# A nanobody against an acidic patch of epoxide hydrolase EphG

This site on EphG, an epoxide hydrolase from Mycobacteriales, sets a cluster of acidic side chains beside a glycine-containing loop with exposed backbone. Carboxylates and peptide groups are comfortable in water, so a binder that covers them has to supply new partners while still finding something to pack against.

Target sequence: MTELTQTSTDNIRTVEGFLSALQDADYEAANAALDDHLVYQNVGLPTIRGRSRAMRLFRQMDGRMGFEVKIHRAAADGAAVLTERTDALILGPLRIQFWVCGVFEVHDGRITLWRDYFDFYDMTKALLRGVAGAVIPALKARM

Starting nanobody: QVQLQESGGGLVQAGGSLRLSCAASGNSYSLRRMGWYRQAPGKEREFVAAIVSSGNTDYADSVKGRFTISRDNAKNTVYLQMNSLKPEDTAVYYCASGYDLYWGQGTQVTVSS

This is the structural model for those sequences.
Amino acid sequence: MTELTQTSTDNIRTVEGFLSALQDADYEAANAALDDHLVYQNVGLPTIRGRSRAMRLFRQMDGRMGFEVKIHRAAADGAAVLTERTDALILGPLRIQFWVCGVFEVHDGRITLWRDYFDFYDMTKALLRGVAGAVIPALKARM
Amino acid sequence: QVQLQESGGGLVQAGGSLRLSCAASGNSYSLRRMGWYRQAPGKEREFVAAIVSSGNTDYADSVKGRFTISRDNAKNTVYLQMNSLKPEDTAVYYCASGYDLYWGQGTQVTVSS
């Protein structure tokens, strides 16, 4: 019981640390948190397999697009870590902010799965708000 | 539209110290990761040090323990404190932001024996 509770807490911290590392552009820390055989999924889009492939994507976004994350809740169920978040993708004046639920799996202190669920209709509204906020700053989403 | 301006280069004796500065402007997300690279004559540009907005740092093995990178987020300025300088540290030092996406014009550091 105590060991399982400690492992669950450690897994949540691993996920929180990884998302924070991406937000801060700390790609060395982000890479260290990922398993070699990472499966990265945005449901509805093609799967990215392999840590190297995922990290190449994240590094290519650096300087071109910002990432912000606010974790509202996190819970563990064994190796799985469930998160309710608000994420934002930022490209110049464009801010696309949306709801996300994500499932991570953590094994031996490394993330083996990152699967995000988000609604495409909500994403469309987030994009429209982003465009409006790029023209009229008072309309920008905030966390 | 990131602008990076290096300063603080110069001539220094071996064993001496020098402090480089990089004043930056641009979107905040473009300035989250900042760092220093250097290029010696006849050699490829090499990584020296990086710092992220949280304050975490990374260093090349050749400069660990001698160089310290820091930043002042309020001024958007990154510093490289270079101690125990050696002639092999002679190079043009470039400030960079992003994952080497944006570069300054460089500042010369010359370490004489």

All structures here are models, and whether a replacement strengthens, weakens or maintains binding is decided by calculation, not experiment. Each candidate is compared with the parent sequence, the best design up to that point. Numbering runs sequentially along each chain and follows no antibody scheme.

## The glycine loop and the acidic cluster

The first candidate changes the binder's Tyr29 to Trp and Ser53 to Gly. Tyr29, in CDR1, lies against target residues Gly63 through Gly66 and Ile90 through Gly92, hydrogen bonding to the Gly92 backbone; Ser53, in CDR2, only grazes target Asp24. The pair is predicted to bind worse, and no reliable complex emerges. The larger indole may fit poorly between the loops, though the glycine could also contribute.

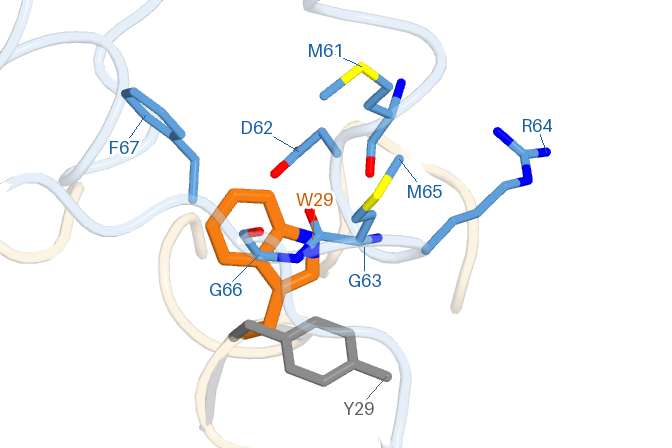
Tyr29 to Trp, overlaid on the parent's pose beside target Met61 through Phe67, with the old side chain gray, the new one orange and target residues blue. Throughout, dashed lines are the polar contacts of just the one model drawn; only those that persist from model to model count as bonds in the text.

Next comes Asn56 to Arg, at a CDR2 position that hydrogen bonds to target Asp26. Predicted affinity increases, and this becomes the parent sequence. Arg56 forms a salt bridge with Asp26, plausibly a better match for a carboxylate than a neutral amide offers. Elsewhere, binder Ser54 gains a hydrogen bond to target Asp24, and binder Tyr99 leaves target Arg59 for the backbone of Tyr27 and Glu28.

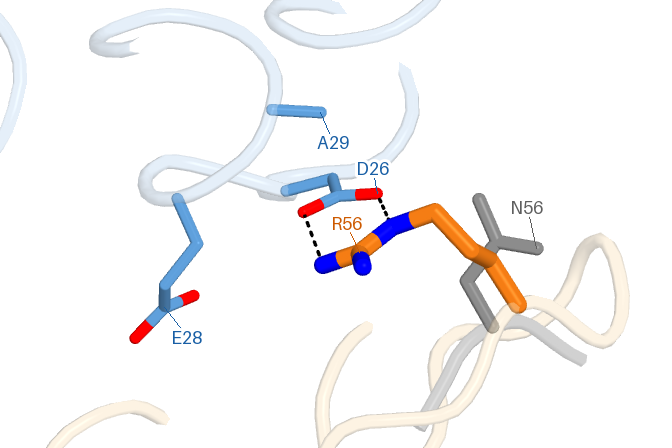
Asn56 to Arg, with target Asp26, Glu28 and Ala29.

Arg56 to Ser is then combined with Tyr99 to Phe. Arg56 holds the Asp26 salt bridge, while Tyr99, in CDR3, packs and hydrogen bonds against target Tyr27 and Glu28 and bonds through its backbone to Asp62. The combination is predicted to be damaging, and its placement is uncertain. Serine cannot supply the charge nor phenylalanine the hydroxyl, but the two losses cannot be weighed separately.

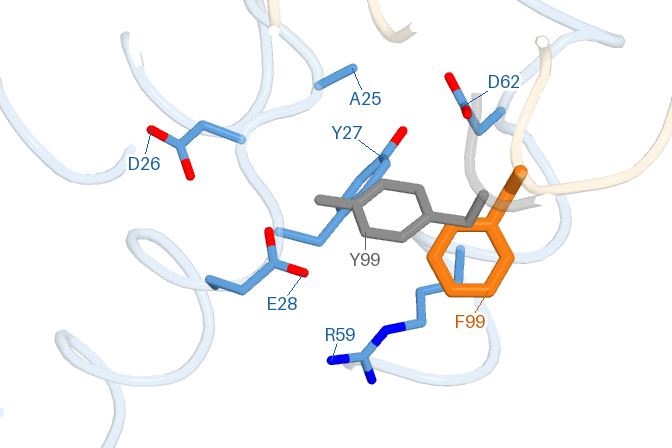
Tyr99 to Phe, with target Ala25 through Glu28, Arg59 and Asp62.

## CDR1 and the neighbors of Glu28

In CDR1, Ser30 hydrogen bonds to the backbone of target Gly63, and the next candidate changes Ser30 to Glu. It scores below the parent, with no dependable docking. Losing the hydroxyl and adding negative charge near an acidic surface may both count against it in this background.

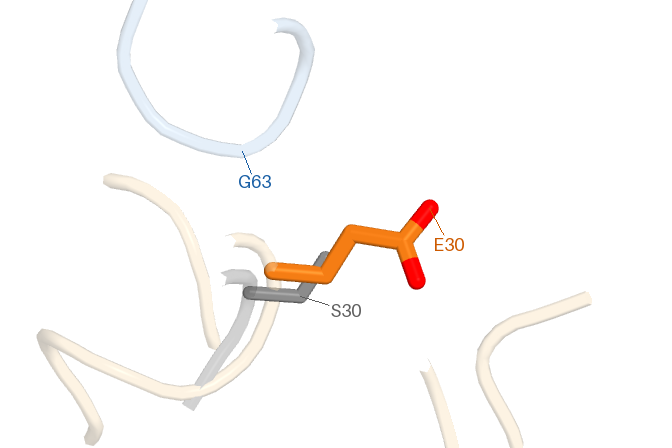
Ser30 to Glu, beside target Gly63.

Another candidate pairs Arg32 to Tyr with Arg56 to Ile. Arg32, in CDR1, bonds to the backbone of target Gln23 and Phe67, rests on Asp24 and pairs with Glu68; Arg56 pairs with Asp26. Predicted affinity is far lower, and the model cannot settle on a complex. Removing both positive charges probably leaves those carboxylates without good partners.

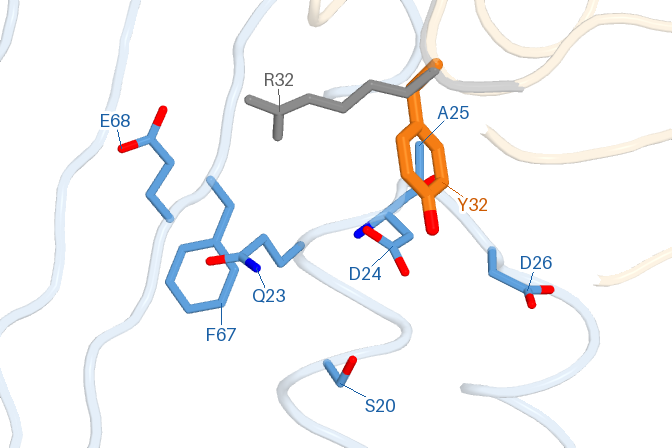
Arg32 to Tyr, superimposed on the parent's pose near target Gln23 through Asp26, Phe67 and Glu68.

Arg33 to Lys, Asp58 to Asn and Gly98 to Asp arrive together. Arg33 of CDR1 forms a salt bridge with target Glu28, Asp58 of CDR2 sits close to that same negative charge, and Gly98 of CDR3 brushes target Asp62. This candidate is predicted to bind much worse and has no trustworthy orientation. An aspartate beside Asp62 could be repelled, and lysine may not reproduce arginine's geometry, but no single replacement can be blamed.

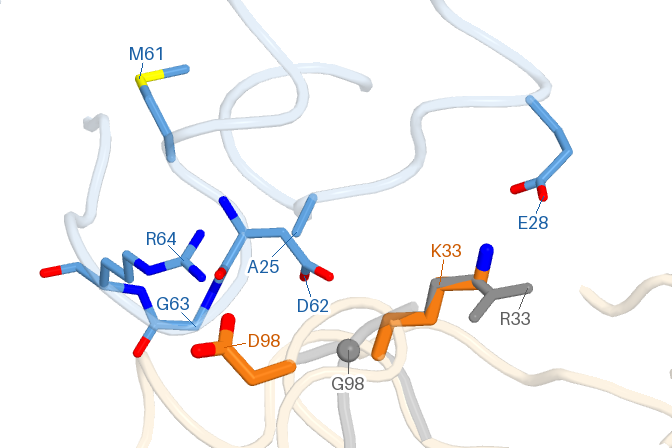
Arg33 to Lys and Gly98 to Asp, laid onto the parent's pose with target Ala25, Glu28 and Met61 through Arg64.

Ser30 to Asn revisits the residue that hydrogen bonds to the target's Gly63 backbone. Predicted affinity decreases sharply, and the binding mode is unresolved. Asparagine can also donate hydrogen bonds, so the contacts do not explain a loss this large.

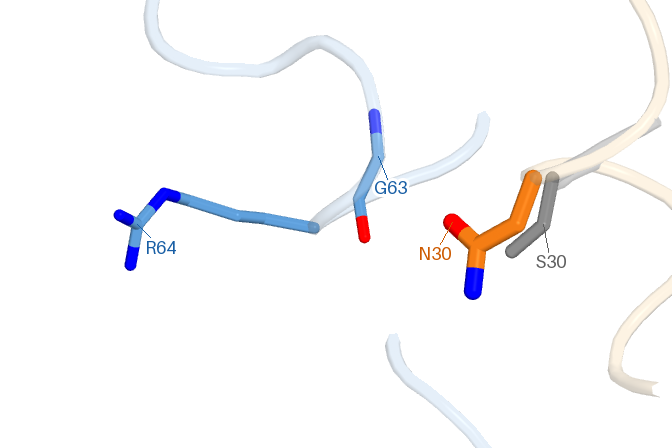
Ser30 to Asn, with target Gly63 and Arg64.

The following candidate joins Ser30 to Glu with Asp58 to Asn, altering both the bond to target Gly63 and the acid facing target Glu28. It is predicted to bind far better, and both replacements enter the parent sequence. Glu30 packs on Gly63, while Asn58 lies against Glu28 and hydrogen bonds to it. Binder Arg32 also shifts, trading target Glu68 for Asp62. Since Glu30 alone scores below the same parent, the gain probably comes from turning a repulsion at position 58 into a hydrogen bond, although Asn58 is never tested by itself.

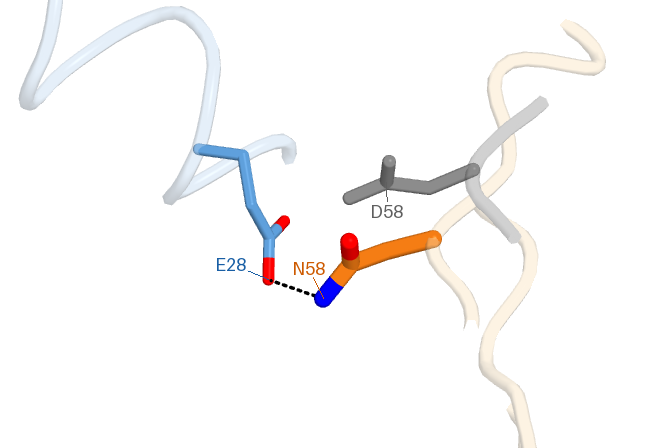
Asp58 to Asn, beside target Glu28.

## Arg32 and the CDR2 face

Arg32 to Asn, Arg56 to His and Asn58 to Arg are tried as a set. Arg32 now bonds to the backbone of target Leu22, Gln23 and Met65, packs on Asp24 and Ala25, and pairs with Asp62; Arg56 and Asn58 engage Asp26 and Glu28, respectively. The set scores far below the parent and yields no convincing complex. An arginine near Glu28 looks sensible, but any benefit seems outweighed by shorter, largely neutral residues at the established salt bridges.

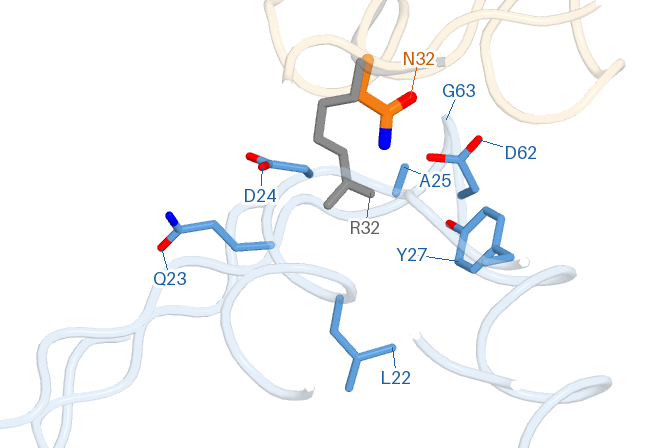
Arg32 to Asn, overlaid on the parent's pose with target Leu22 through Ala25, Tyr27, Asp62 and Gly63.

Arg32 to Ser tests that same network of backbone bonds and the Asp62 salt bridge on its own. Predicted affinity is lower. Ser32 only skims target Asp24 and Ala25, while binder Val52 and Ser54 settle against Ala25 and Asp24, respectively. That extra packing apparently cannot substitute for a long, charged hydrogen-bond donor that reaches both target segments.

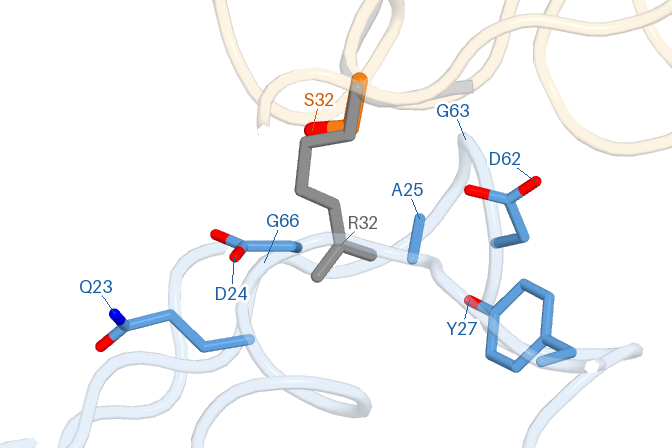
Arg32 to Ser, with target Gln23 through Ala25, Tyr27, Asp62, Gly63 and Gly66.

Next are Asn58 to Leu and Gly98 to Pro. Asn58 hydrogen bonds to target Glu28, and Gly98 lightly touches target Asp62 and Gly63. The pair is predicted to be highly damaging. Leu58 still packs on Glu28 but cannot hydrogen bond to it. Pro98 presses on Asp62 and Gly63, and binder Tyr99 loses its backbone bond to Asp62. Either a nonpolar group against a carboxylate or a distorted CDR3 could be responsible.

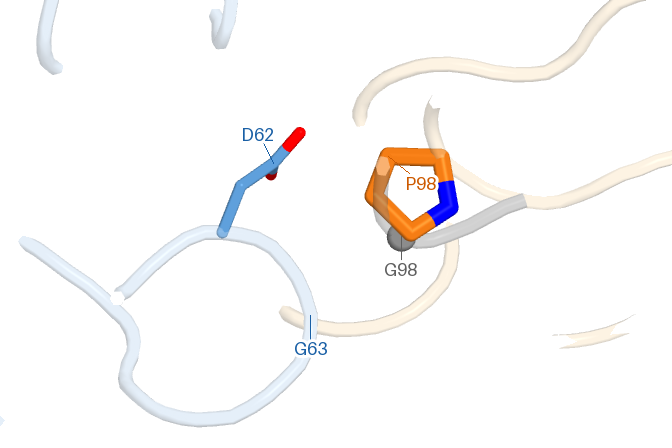
Gly98 to Pro, with target Asp62 and Gly63.

Leu31 to Arg then accompanies Arg56 to Ser and Asn58 to Asp. Leu31, in CDR1, has no persistent target contact, whereas Arg56 and Asn58 hold target Asp26 and Glu28. Predicted affinity falls steeply, and the nanobody cannot be placed with confidence. Removing the salt bridge while restoring the like charge is a plausible cause; the effect of Arg31 is unknown.

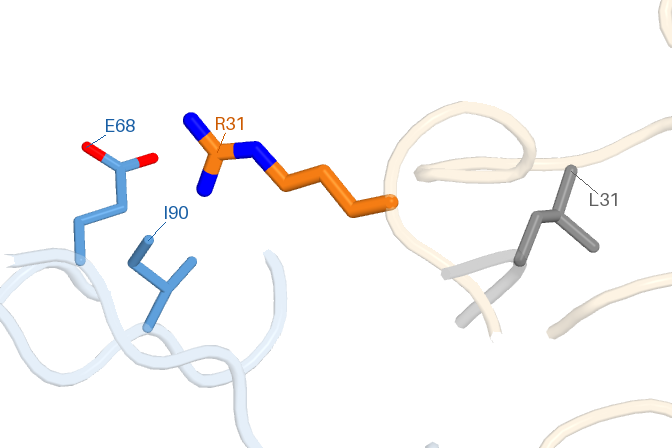
Leu31 to Arg, superimposed on the parent's pose near target Glu68 and Ile90.

## Where CDR1 and CDR3 meet the target loops

This candidate changes the binder's Asn27 to Lys, Ser28 to Thr and Tyr99 to Gly. Asn27 grazes target Gly92, and Ser28 makes no lasting contact. Tyr99 packs on target Tyr27, Arg59 and Asp62, hydrogen bonds to Arg59 and keeps its backbone bond to Asp62. The combination is predicted to be advantageous, and all three replacements join the parent sequence. Lys27 packs on Gly92, Thr28 remains uninvolved, and Gly99 preserves the backbone bond. Binder Arg33 now packs on Asp62, while Arg32 returns from Asp62 to Glu68. Removing the ring may let the arginines rearrange, though the credit cannot be divided.

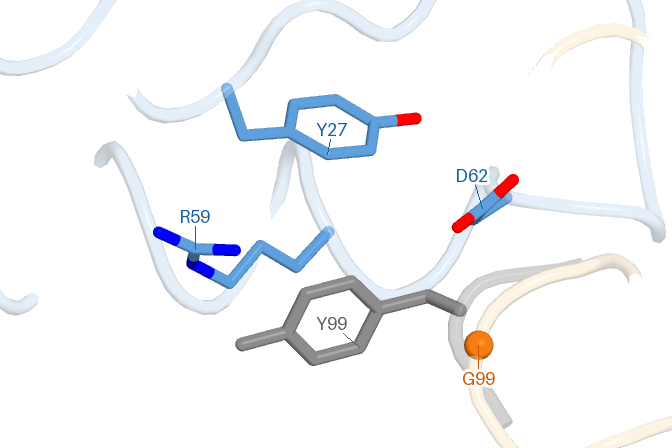
Tyr99 to Gly, with target Tyr27, Arg59 and Asp62.

Tyr29 to Leu is paired with Gly98 to Tyr. Tyr29 still spans target Gly63 through Gly66, Ile90 and Gly92, bonding to the last, and Gly98 sits just within reach of target Asp62 and Gly63. The candidate is predicted to bind much worse, without a credible docked structure. Leucine lacks the flat ring and hydroxyl, and a tyrosine at position 98 may crowd the target loop.

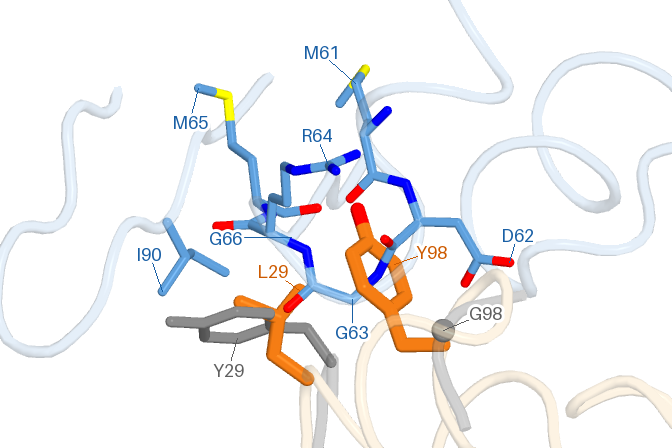
Tyr29 to Leu and Gly98 to Tyr, laid onto the parent's pose with target Met61 through Gly66 and Ile90.

Within CDR1, Tyr29 to Arg, Arg32 to Lys and Arg33 to Gln come together. Tyr29 bridges the target loops. Arg32 engages target Gln23, Asp24 and Glu68, and Arg33 bonds to the Ala25 backbone, packs on Tyr27 and Asp62, and pairs with Glu28. Predicted affinity is much lower, and no arrangement is well supported. Net charge is unchanged, which suggests that the shape and placement of these side chains matter.

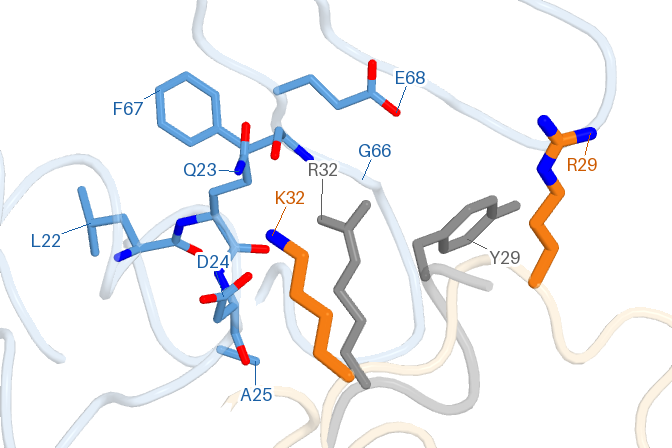
Tyr29 to Arg and Arg32 to Lys, overlaid on the parent's pose with target Leu22 through Ala25 and Gly66 through Glu68.

## Packing around Asp24, Asp26 and Gly63

Val52 to Ala shortens a CDR2 side chain that rests against target Asp26. The candidate scores below the parent. Ala52 still touches Asp26, and binder Ser54 gains packing on target Asp24, so no lost contact accounts for the result. Valine may simply fill the space more completely.

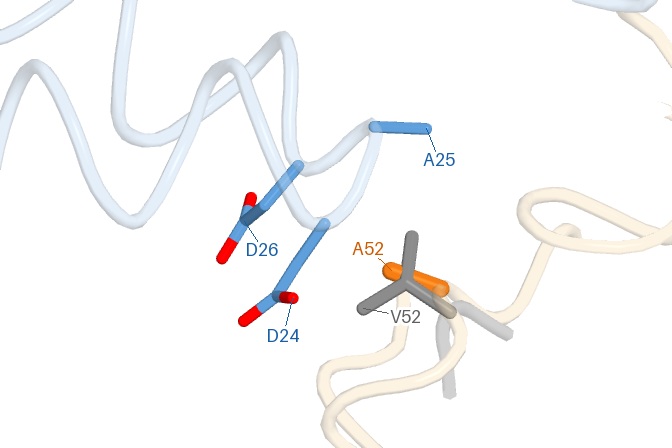
Val52 to Ala, with target Asp24, Ala25 and Asp26.

Lys27 to Thr, Arg32 to Tyr and Ser53 to Tyr follow. Lys27 lies on target Gly92, Arg32 links target Gln23, Asp24 and Glu68, and Ser53 brushes Asp24. The set is predicted to be severely damaging and leaves the docking in doubt. Losing Arg32 is a likely contributor, given the serine result, and the added rings may also crowd Asp24.

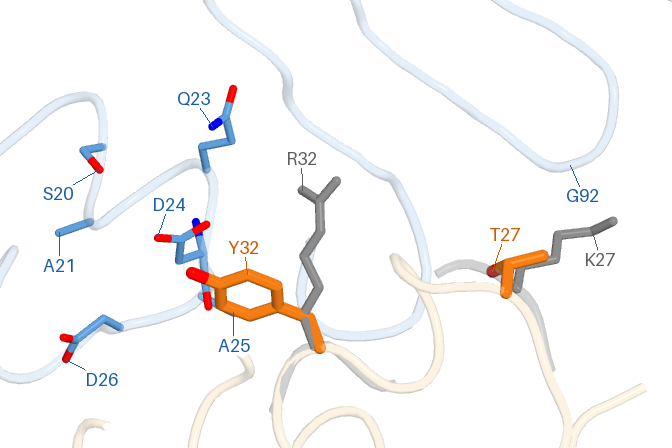
Arg32 to Tyr and Lys27 to Thr, superimposed on the parent's pose with target Gln23 through Asp26 and Gly92.

In CDR3, Leu101 to Ile comes with Tyr102 to Leu. Leu101 packs on target Gly63 and Arg64, and Tyr102 covers Gly63 and hydrogen bonds to its backbone. Predicted affinity decreases markedly. Ile101 hardly reaches Gly63, and Leu102 has no stable contact. Binder Asp100 gains a salt bridge to target Arg59, but Tyr29 loses packing on Gly63 and Gly92, and Arg32 loses Glu68. These CDR3 residues seem to help seat CDR1 as well.

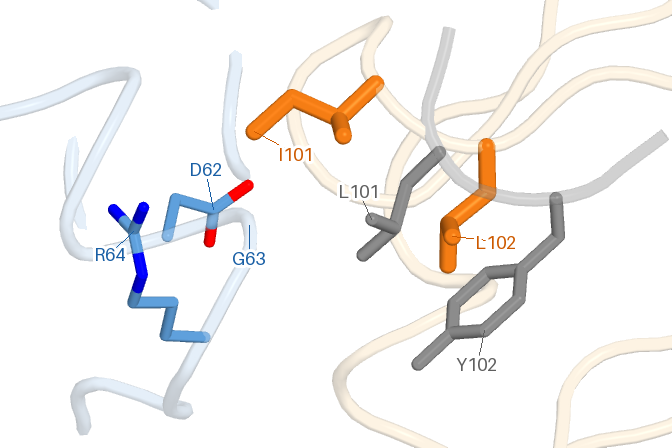
Leu101 to Ile and Tyr102 to Leu, with target Asp62, Gly63 and Arg64.

## The interface as a whole

The best design carries Lys27, Thr28, Glu30, Arg56, Asn58 and Gly99. It is predicted to bind far better than the starting nanobody, and its interface is modelled with confidence.

Final nanobody: QVQLQESGGGLVQAGGSLRLSCAASGKTYELRRMGWYRQAPGKEREFVAAIVSSGRTNYADSVKGRFTISRDNAKNTVYLQMNSLKPEDTAVYYCASGGDLYWGQGTQVTVSS

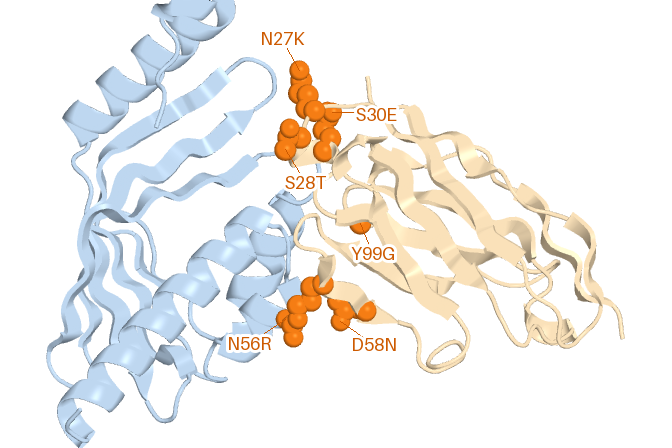
The final complex, with the target pale blue, the binder pale orange and side chains that differ from the start as orange spheres.

Against the acidic cluster, the predictions favor well-placed hydrogen-bond donors, mostly positively charged: binder Arg32 for target Glu68 and the Gln23 backbone, Arg33 and the neutral Asn58 for Glu28, and Arg56 for Asp26, with Val52 packed alongside. Against the target loops, they favor flat, hydroxyl-bearing rings at binder positions 29 and 102, supported by Leu101, with Lys27 resting on Gly92. Glycine suits position 98, and position 99 can bond to target Asp62 through its backbone alone. Thr28 and Glu30 make no notable final contact and have no demonstrated benefit of their own.

The predictions discourage shortening Arg32 or Val52. With less certainty, since the evidence comes from combined replacements, they also discourage giving up Arg33 or Arg56, placing an acid or a nonpolar side chain opposite target Glu28, adding bulk at position 98, and exchanging the tyrosines that cover the target's Gly63 loop.